# Side-chain edits at the interface of a minibinder and a toprim domain

The surface covered by the binder comprised a helix, a neighboring β-strand and the surrounding loops of a toprim domain-containing protein from Enterobacteriaceae. The binder, a 93-residue miniprotein, laid its first helix against the target helix and paired its second strand with the target strand. All structures and binding outcomes described here were computed predictions, not measurements.

Target sequence: FDPHYDSGSSTWTLGVAEGIENALSVVEATSTPCWAASSAWCLENVTVPDFLLPPPDVNSINFYIWAAKDIANSQGTRAGIEAAQRLQSRMVEFLAKRYPASKLTIEVFEPAQDIPDGKKGIDWNDVLQLTGQDGFPIHWAPECLNQL

Starting binder sequence: MDFLVTAPSREKAVELAAKIALAIAEYNGERAKKGAKGIAVSFFVIEGEKLYIRIRSSSDEVYEENMAGAEKIIRDKMKEVGISLSNLKIKKN

Computed backbone of the complex, before any changes:
């Protein structure tokens, strides 16, 4: 799916997730574009080709990173969420440099559900099956910020 | 838990956000190695010179620990970037 540009609000939106099933679950539940990365490493290294980037005068940029919730691996780390946060850091710098006047919303989403006993994790395909679209937190950020 | 930082420039707000994201990733890695049940998850909005930060905990069991860890990271990175702590507003949810 291409990044979405709403010319009325001058808003550009793109999501990324690890794995095709998770990306399709995000698209189905939120109606926002979501790219699939084949691994945590690929997710961390996602780049947007120039012809898909926002127009120069874009008002608002939304970049969503849909991280799965996994138990720690044999090294004691949660590679998926760490990769998502490294991507968040890199994309903040990249987008802010290219779009110095735009509002930037750069969010890592993680499933709210606890990992079920005996499972190694919960991903966005699981969330879709458990809750339908209600478990996808796409509208949380604006409401939170208005309270400050 | 929500934070608002009014930076002296947008460039400083951006620098702060990038450093916080990396520091939270390191924090999460260290806590996972110690067997912590949940991690801190961050989201950012940059509007002008303002950086809005929401920190969530992936498990309610460790919510207070994660909020304390994230707040310390935010304060430390503000100092590192050269943003006075007087520019920090905090709202608990």
């Amino acid at each position: 799916f291409d990044p979405h540009y709403d010319s009325g609000s001058s808003t550009w939106t793109l999501g990324v997730a690890e794995g095709i099933e998770n990306a399709l679950s995000v698209v189905e539940a939120t109606s926002t574009p979501c790219w699939a990365a084949s691994s945590a490493w690929c997710l961390e290294n996602v780049t947007v080709p120039d012809f898909l980037l926002p127009p120069p005068d874009v008002n608002s940029i939304n970049f969503y990173i849909w991280a799965a919730k996994d138990i720690a691996n044999s090294q004691g780390t949660r590679a998926g969420i760490e990769a998502a946060q490294r991507l968040q850091s890199r994309m903040v710098e990249f987008l802010a440099k290219r779009y110095p006047a735009s509002k930037l919303t750069i969010e890592v989403f993680e499933p709210a559900q606890d990992i079920p006993d005996g499972k190694k994790g919960i991903d966005w395909n699981d969330v879709l099956q458990l809750t339908g679209q209600d478990g996808f937190p796409i509208h949380w950020a604006p409401e939170c910020l208005n309270q400050l | 838990m929500d934070f608002l930082v009014t930076a002296p420039s947008r460039e400083k707000a951006v620098e702060l956000a990038a450093k916080i994201a990396l520091a939270i990733a390191e924090y999460n890695g260290e806590r996972a190695k110690k067997g912590a049940k949940g991690i801190a998850v961050s989201f950012f909005v940059i509007e002008g010179e303002k950086l809005y930060i929401r920190i969530r905990s992936s498990s309610d069991e460790v919510y207070e620990e994660n909020m304390a860890g994230a707040e310390k990271i935010i304060r430390d990175k503000m100092k590192e970037v050269g943003i006075s702590l007087s520019n920090l507003k905090i709202k608990k949810n």

Each step made one binder edit in the current lead, the best design up to that point.

## The fourth strand and first helix

In step 1, K91R was annotated as preserving predicted affinity and was not kept. On the binder's fourth strand, arginine reproduced lysine's hydrogen bond to target Q147 and its contact with target L148, as suited an exchange between long, basic residues.

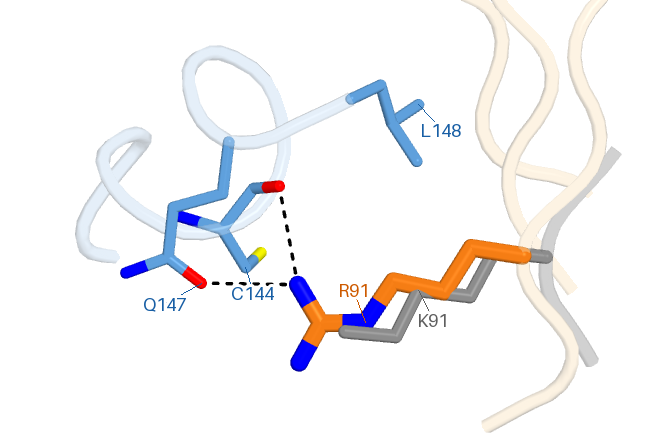
K91R is shown beside target C144, Q147 and L148, with the old side chain gray, the new one orange and target residues blue. Only one of the repeated predictions is pictured each time, with dashes for its possible hydrogen bonds; some don't hold up in repeat predictions, and the text doesn't count them.

Once A25E was made in step 2, the modelled interaction was severely undermined, and the edit was discarded. This helix alanine had grazed target E82 and Q85, whereas glutamate only brushed target R86. Further along the helix, binder V14 lost contact with target V92 and E93, and binder A18 lost its backbone hydrogen bond to target S89. A larger, acidic side chain near target E82 probably shifted the helix, at a cost that new contacts elsewhere did not repay.

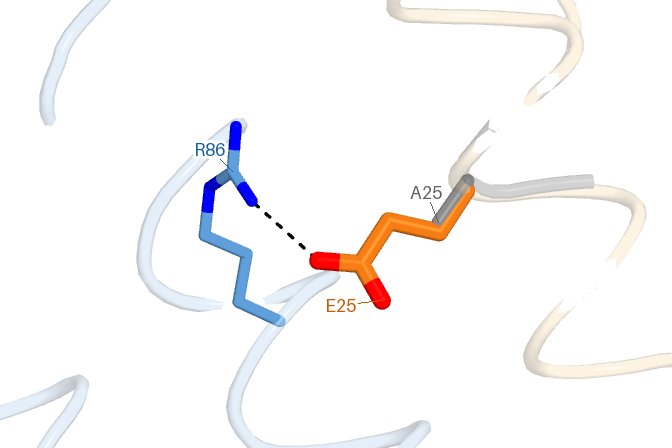
A25E is shown near target R86, with the old binder superimposed on the new pose.

Relative to the current lead, A32S in step 3 gave a better predicted binder and was carried forward. Serine kept this helix position against target R78 and added a hydrogen bond that alanine's methyl group could not form. Binder R54 also met target L145, and binder R56 formed a salt bridge with target E107, so the benefit may not have been entirely local.

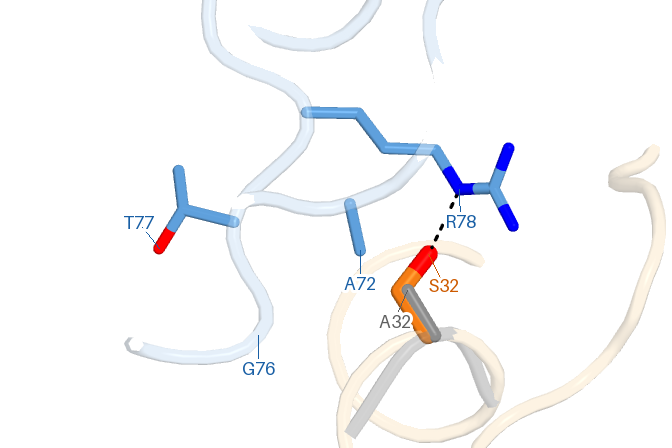
A32S is shown with target A72, G76, T77 and R78.

## The sheet face, helix and adjoining loop

After F43K in step 4, the binder showed a gain in predicted affinity and became the current lead. On the second strand, phenylalanine had rested against target T105, E107, P142 and L145; lysine lay against target E107 and W140. A flexible, polar residue plausibly suited the acidic neighborhood better than an aromatic ring. The gain came even though binder S32, A36 and I39 lost interactions with target R78, including the recently acquired serine hydrogen bond.

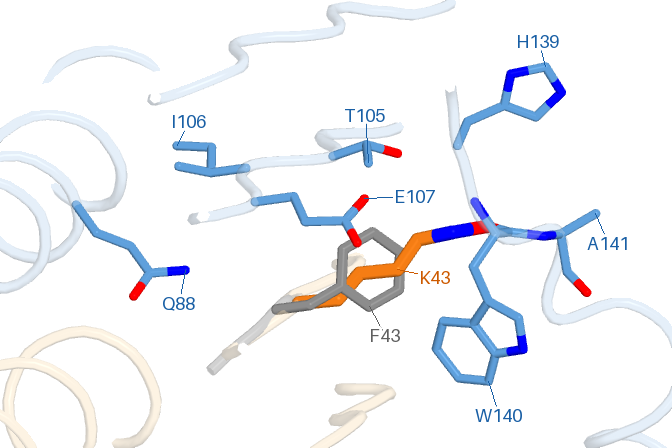
F43K is shown among target residues including T105, E107 and W140.

In step 5, R54Y seemed inconsequential for predicted binding and was not adopted. By then, this third-strand arginine had no persistent target contact, and tyrosine only skimmed target P142 and N146, apparently leaving little to gain or lose.

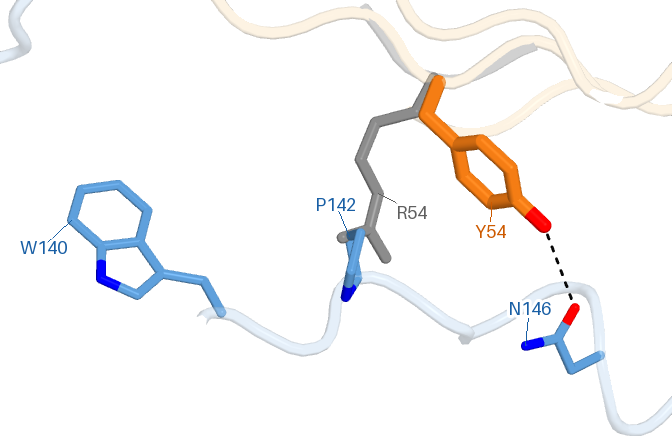
R54Y is shown near target W140, P142 and N146.

In step 6, A18P was annotated as lowering predicted affinity and was dropped. Proline retained the backbone hydrogen bond to target S89 and the contact with E93, and also reached target V92. However, binder V14, A21 and L22 lost contact with target E93, Q88 and R86, respectively. Proline lacks the amide hydrogen used in helical bonding and may have distorted this face of the helix.

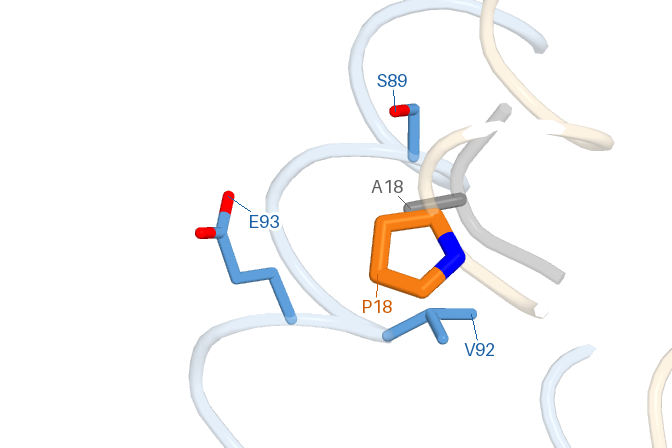
A18P is shown against target S89, V92 and E93.

Once I39S was made in step 7, the modelled interaction was strengthened, and the edit joined the current lead. In the loop before the second strand, isoleucine had been making only glancing contact with target I81 and Q85. Serine instead hydrogen-bonded to target R78 and E110, suggesting that a small hydroxyl group better matched these charged neighbors. Binder A40 also regained a backbone hydrogen bond to target Q85, and binder K33 met target T77.

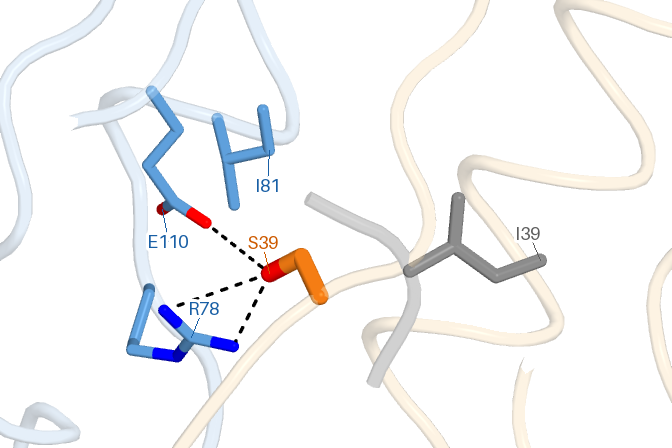
I39S is shown with target R78, I81 and E110.

## Along the paired strand

Relative to the current lead, A40Y in step 8 gave a poorer predicted binder and was rejected. Both residues formed the same backbone hydrogen bond to target Q85, and binder G38 gained one to target R78. The ring found no target partner, but the contacts did not explain the decline.

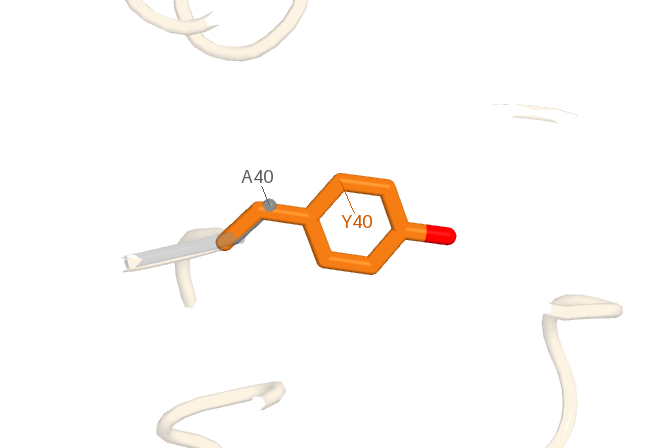
A40Y is shown with no target residue close enough to be drawn.

After V41T in step 9, predicted affinity was on a par with that of the current lead, which was retained. Threonine, similar to valine in size and branching, kept the contact with target V108, suggesting that shape mattered more than strict hydrophobicity.

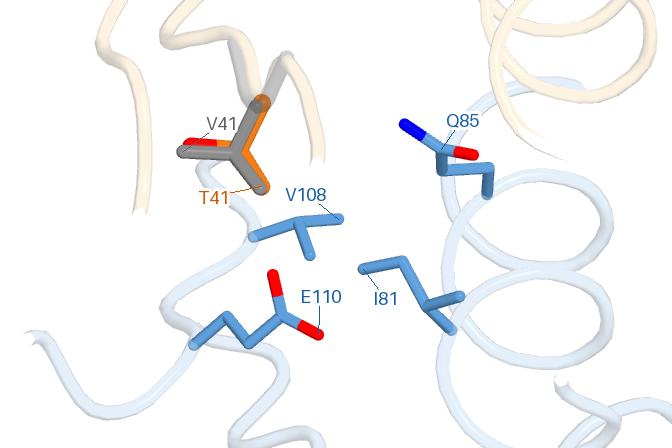
V41T is shown with target I81, Q85, V108 and E110.

In step 10, S42A appeared immaterial to predicted binding and was not kept. Alanine gave up the side-chain hydrogen bond to target Q88 but maintained the backbone bonds to target Q88 and V108. The hydroxyl therefore seemed dispensable.

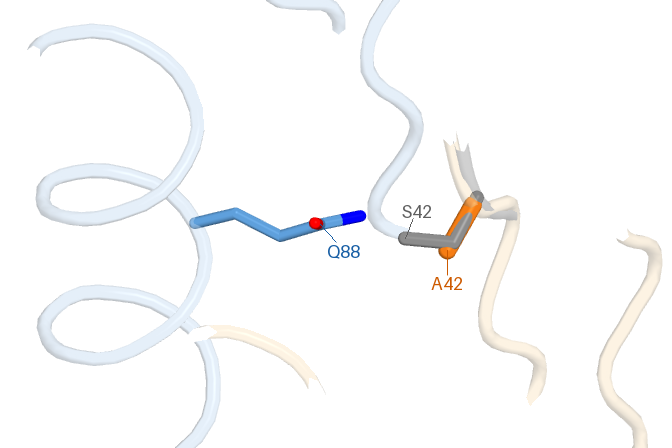
S42A is shown beside target Q88.

In step 11, V45Q was classed as preserving computed affinity and was set aside. Valine had touched target K103 and T105; glutamine lost the former and hydrogen-bonded to the latter, apparently an even exchange.

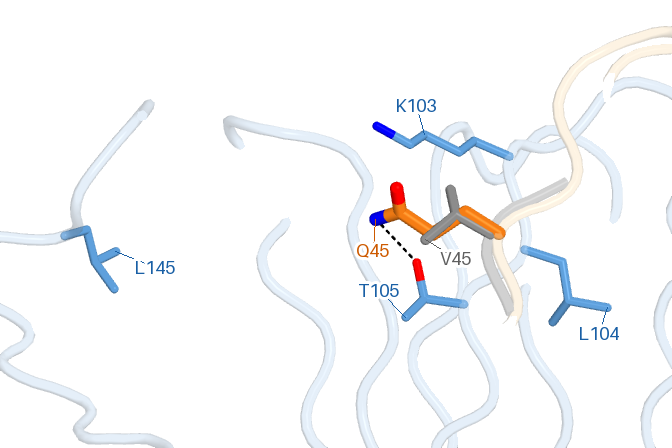
V45Q is shown with target K103, L104, T105 and L145.

## Across the sheet and back to the helix

Once K91S was made in step 12, the modelled interaction was preserved, and the current lead stood. Lysine here no longer held the target steadily, nor did serine, consistent with a peripheral position.

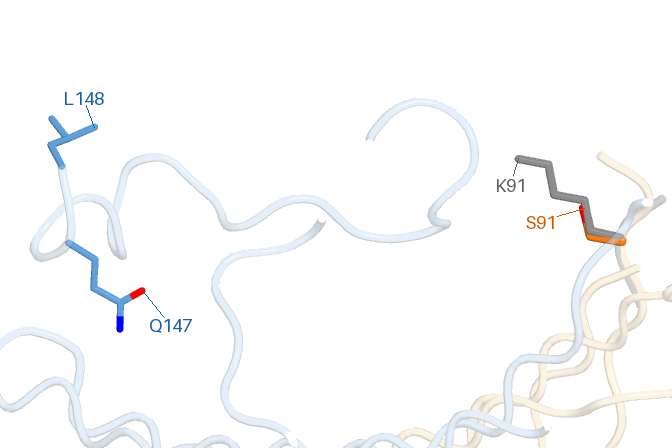
K91S is shown near target Q147 and L148.

Relative to the current lead, K43S in step 13 gave an equivalent predicted binder, so lysine stayed. Lysine had contacted target T105 and E107, while serine hydrogen-bonded to target E107 and touched W140. This suggested that the gain in step 4 owed more to replacing phenylalanine with a polar residue than to adding positive charge.

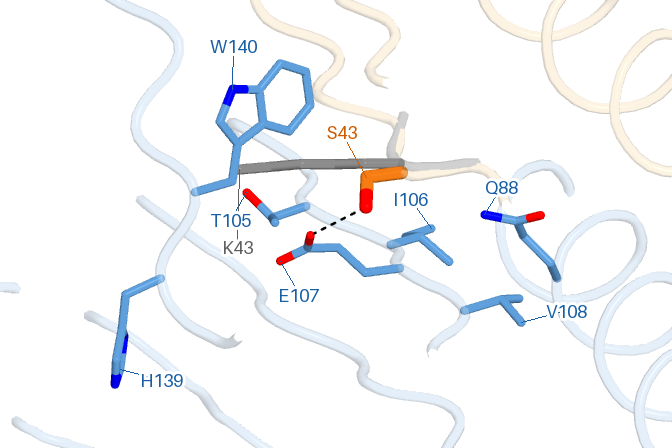
K43S is shown among target residues including T105, E107 and W140.

After R56E in step 14, the binder showed about the same predicted affinity, and the edit was not taken up. The charge reversal on the third strand removed the salt bridge to target E107 and left glutamate without a lasting partner. Either the bridge contributed little, or new contacts, such as those of binder K43 with target F109 and W140, compensated.

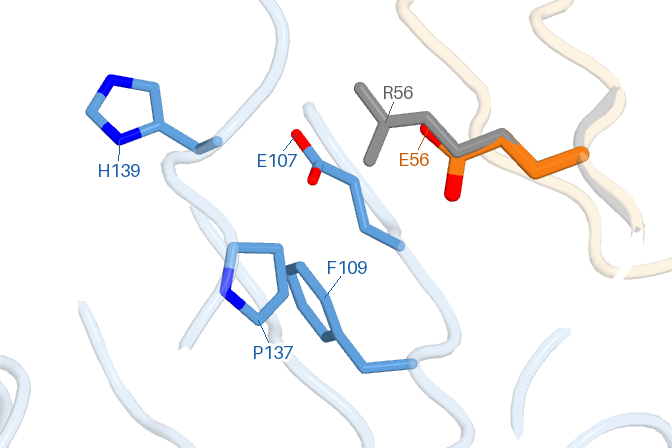
R56E is shown with target E107, F109, P137 and H139.

In step 15, E47D seemed to make little difference to predicted binding and was not retained. The shorter side chain kept both the negative charge and this second-strand position's contact with target K103, which probably accounted for the tolerance.

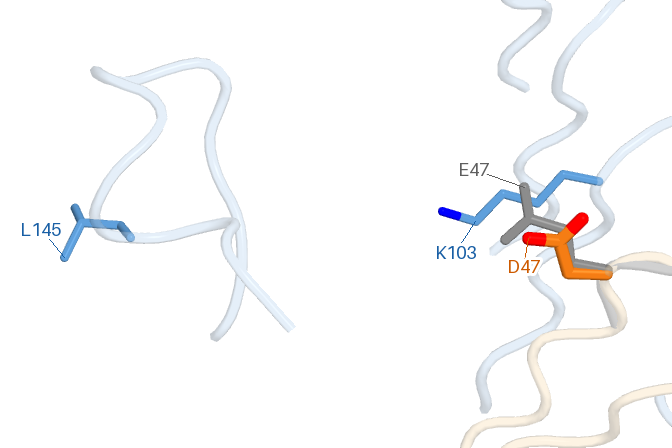
E47D is shown near target K103 and L145.

In step 16, V45E was annotated as preserving predicted affinity, and valine stayed. Glutamate remained against target T105 and turned the contact with target K103 into a salt bridge. The cost of stripping water from the charged groups may have offset their attraction. As with glutamine, a new polar bond brought no advantage.

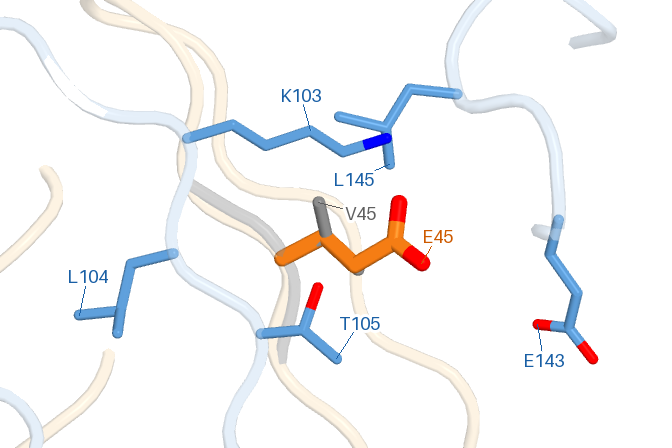
V45E is shown among target residues including K103, T105 and E143.

Once I24L was made in step 17, the modelled interaction matched that of the current lead, which was kept. Both isomers made only marginal contact from the helix to target Q85. Binder S32 recovered its hydrogen bond to target R78 while binder A25 and K33 lost packing against target Q85 and T77, changes that may have balanced out.

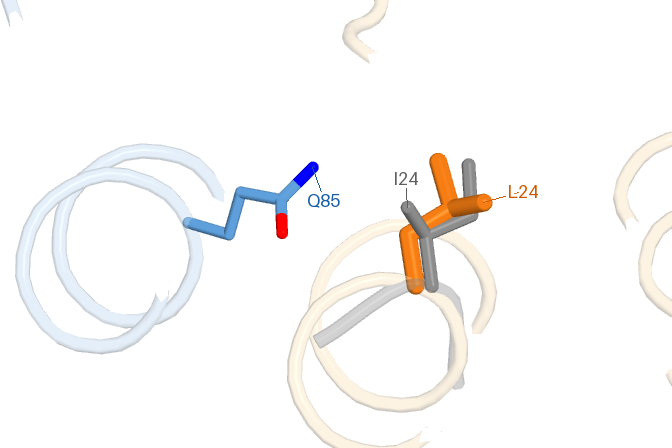
I24L is shown beside target Q85.

## The interface as a whole

The best design carried A32S, F43K and I39S and was predicted to bind far better than the starting binder, with a confidently modelled interface.

Final binder sequence: MDFLVTAPSREKAVELAAKIALAIAEYNGERSKKGAKGSAVSKFVIEGEKLYIRIRSSSDEVYEENMAGAEKIIRDKMKEVGISLSNLKIKKN

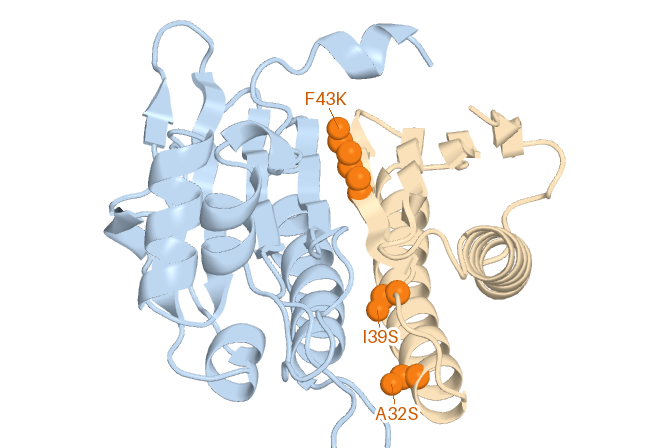
The final complex is shown with the target pale blue, the binder pale orange and the side chains that differ from the start as orange spheres.

The modelled interface rested on backbone pairing of binder S42, F44 and I46 with target V108, I106 and L104, and on binder V14, A17, A18, A21, L22 and A25 lying along the target helix. Binder R10, N28 and K33 added hydrogen bonds, although these positions were never varied.

On that framework, the predictions favored small hydroxyl side chains at binder positions 32 and 39, near target G76, R78 and E110, and a polar residue, lysine or serine, at binder position 43 beside target E107. They favored alanine over proline at binder position 18, over tyrosine at 40 and especially over glutamate at 25. Binder positions 24, 41, 42, 45, 47, 54, 56 and 91 tolerated the replacements tried, and an added hydrogen bond or salt bridge did not by itself ensure higher predicted affinity.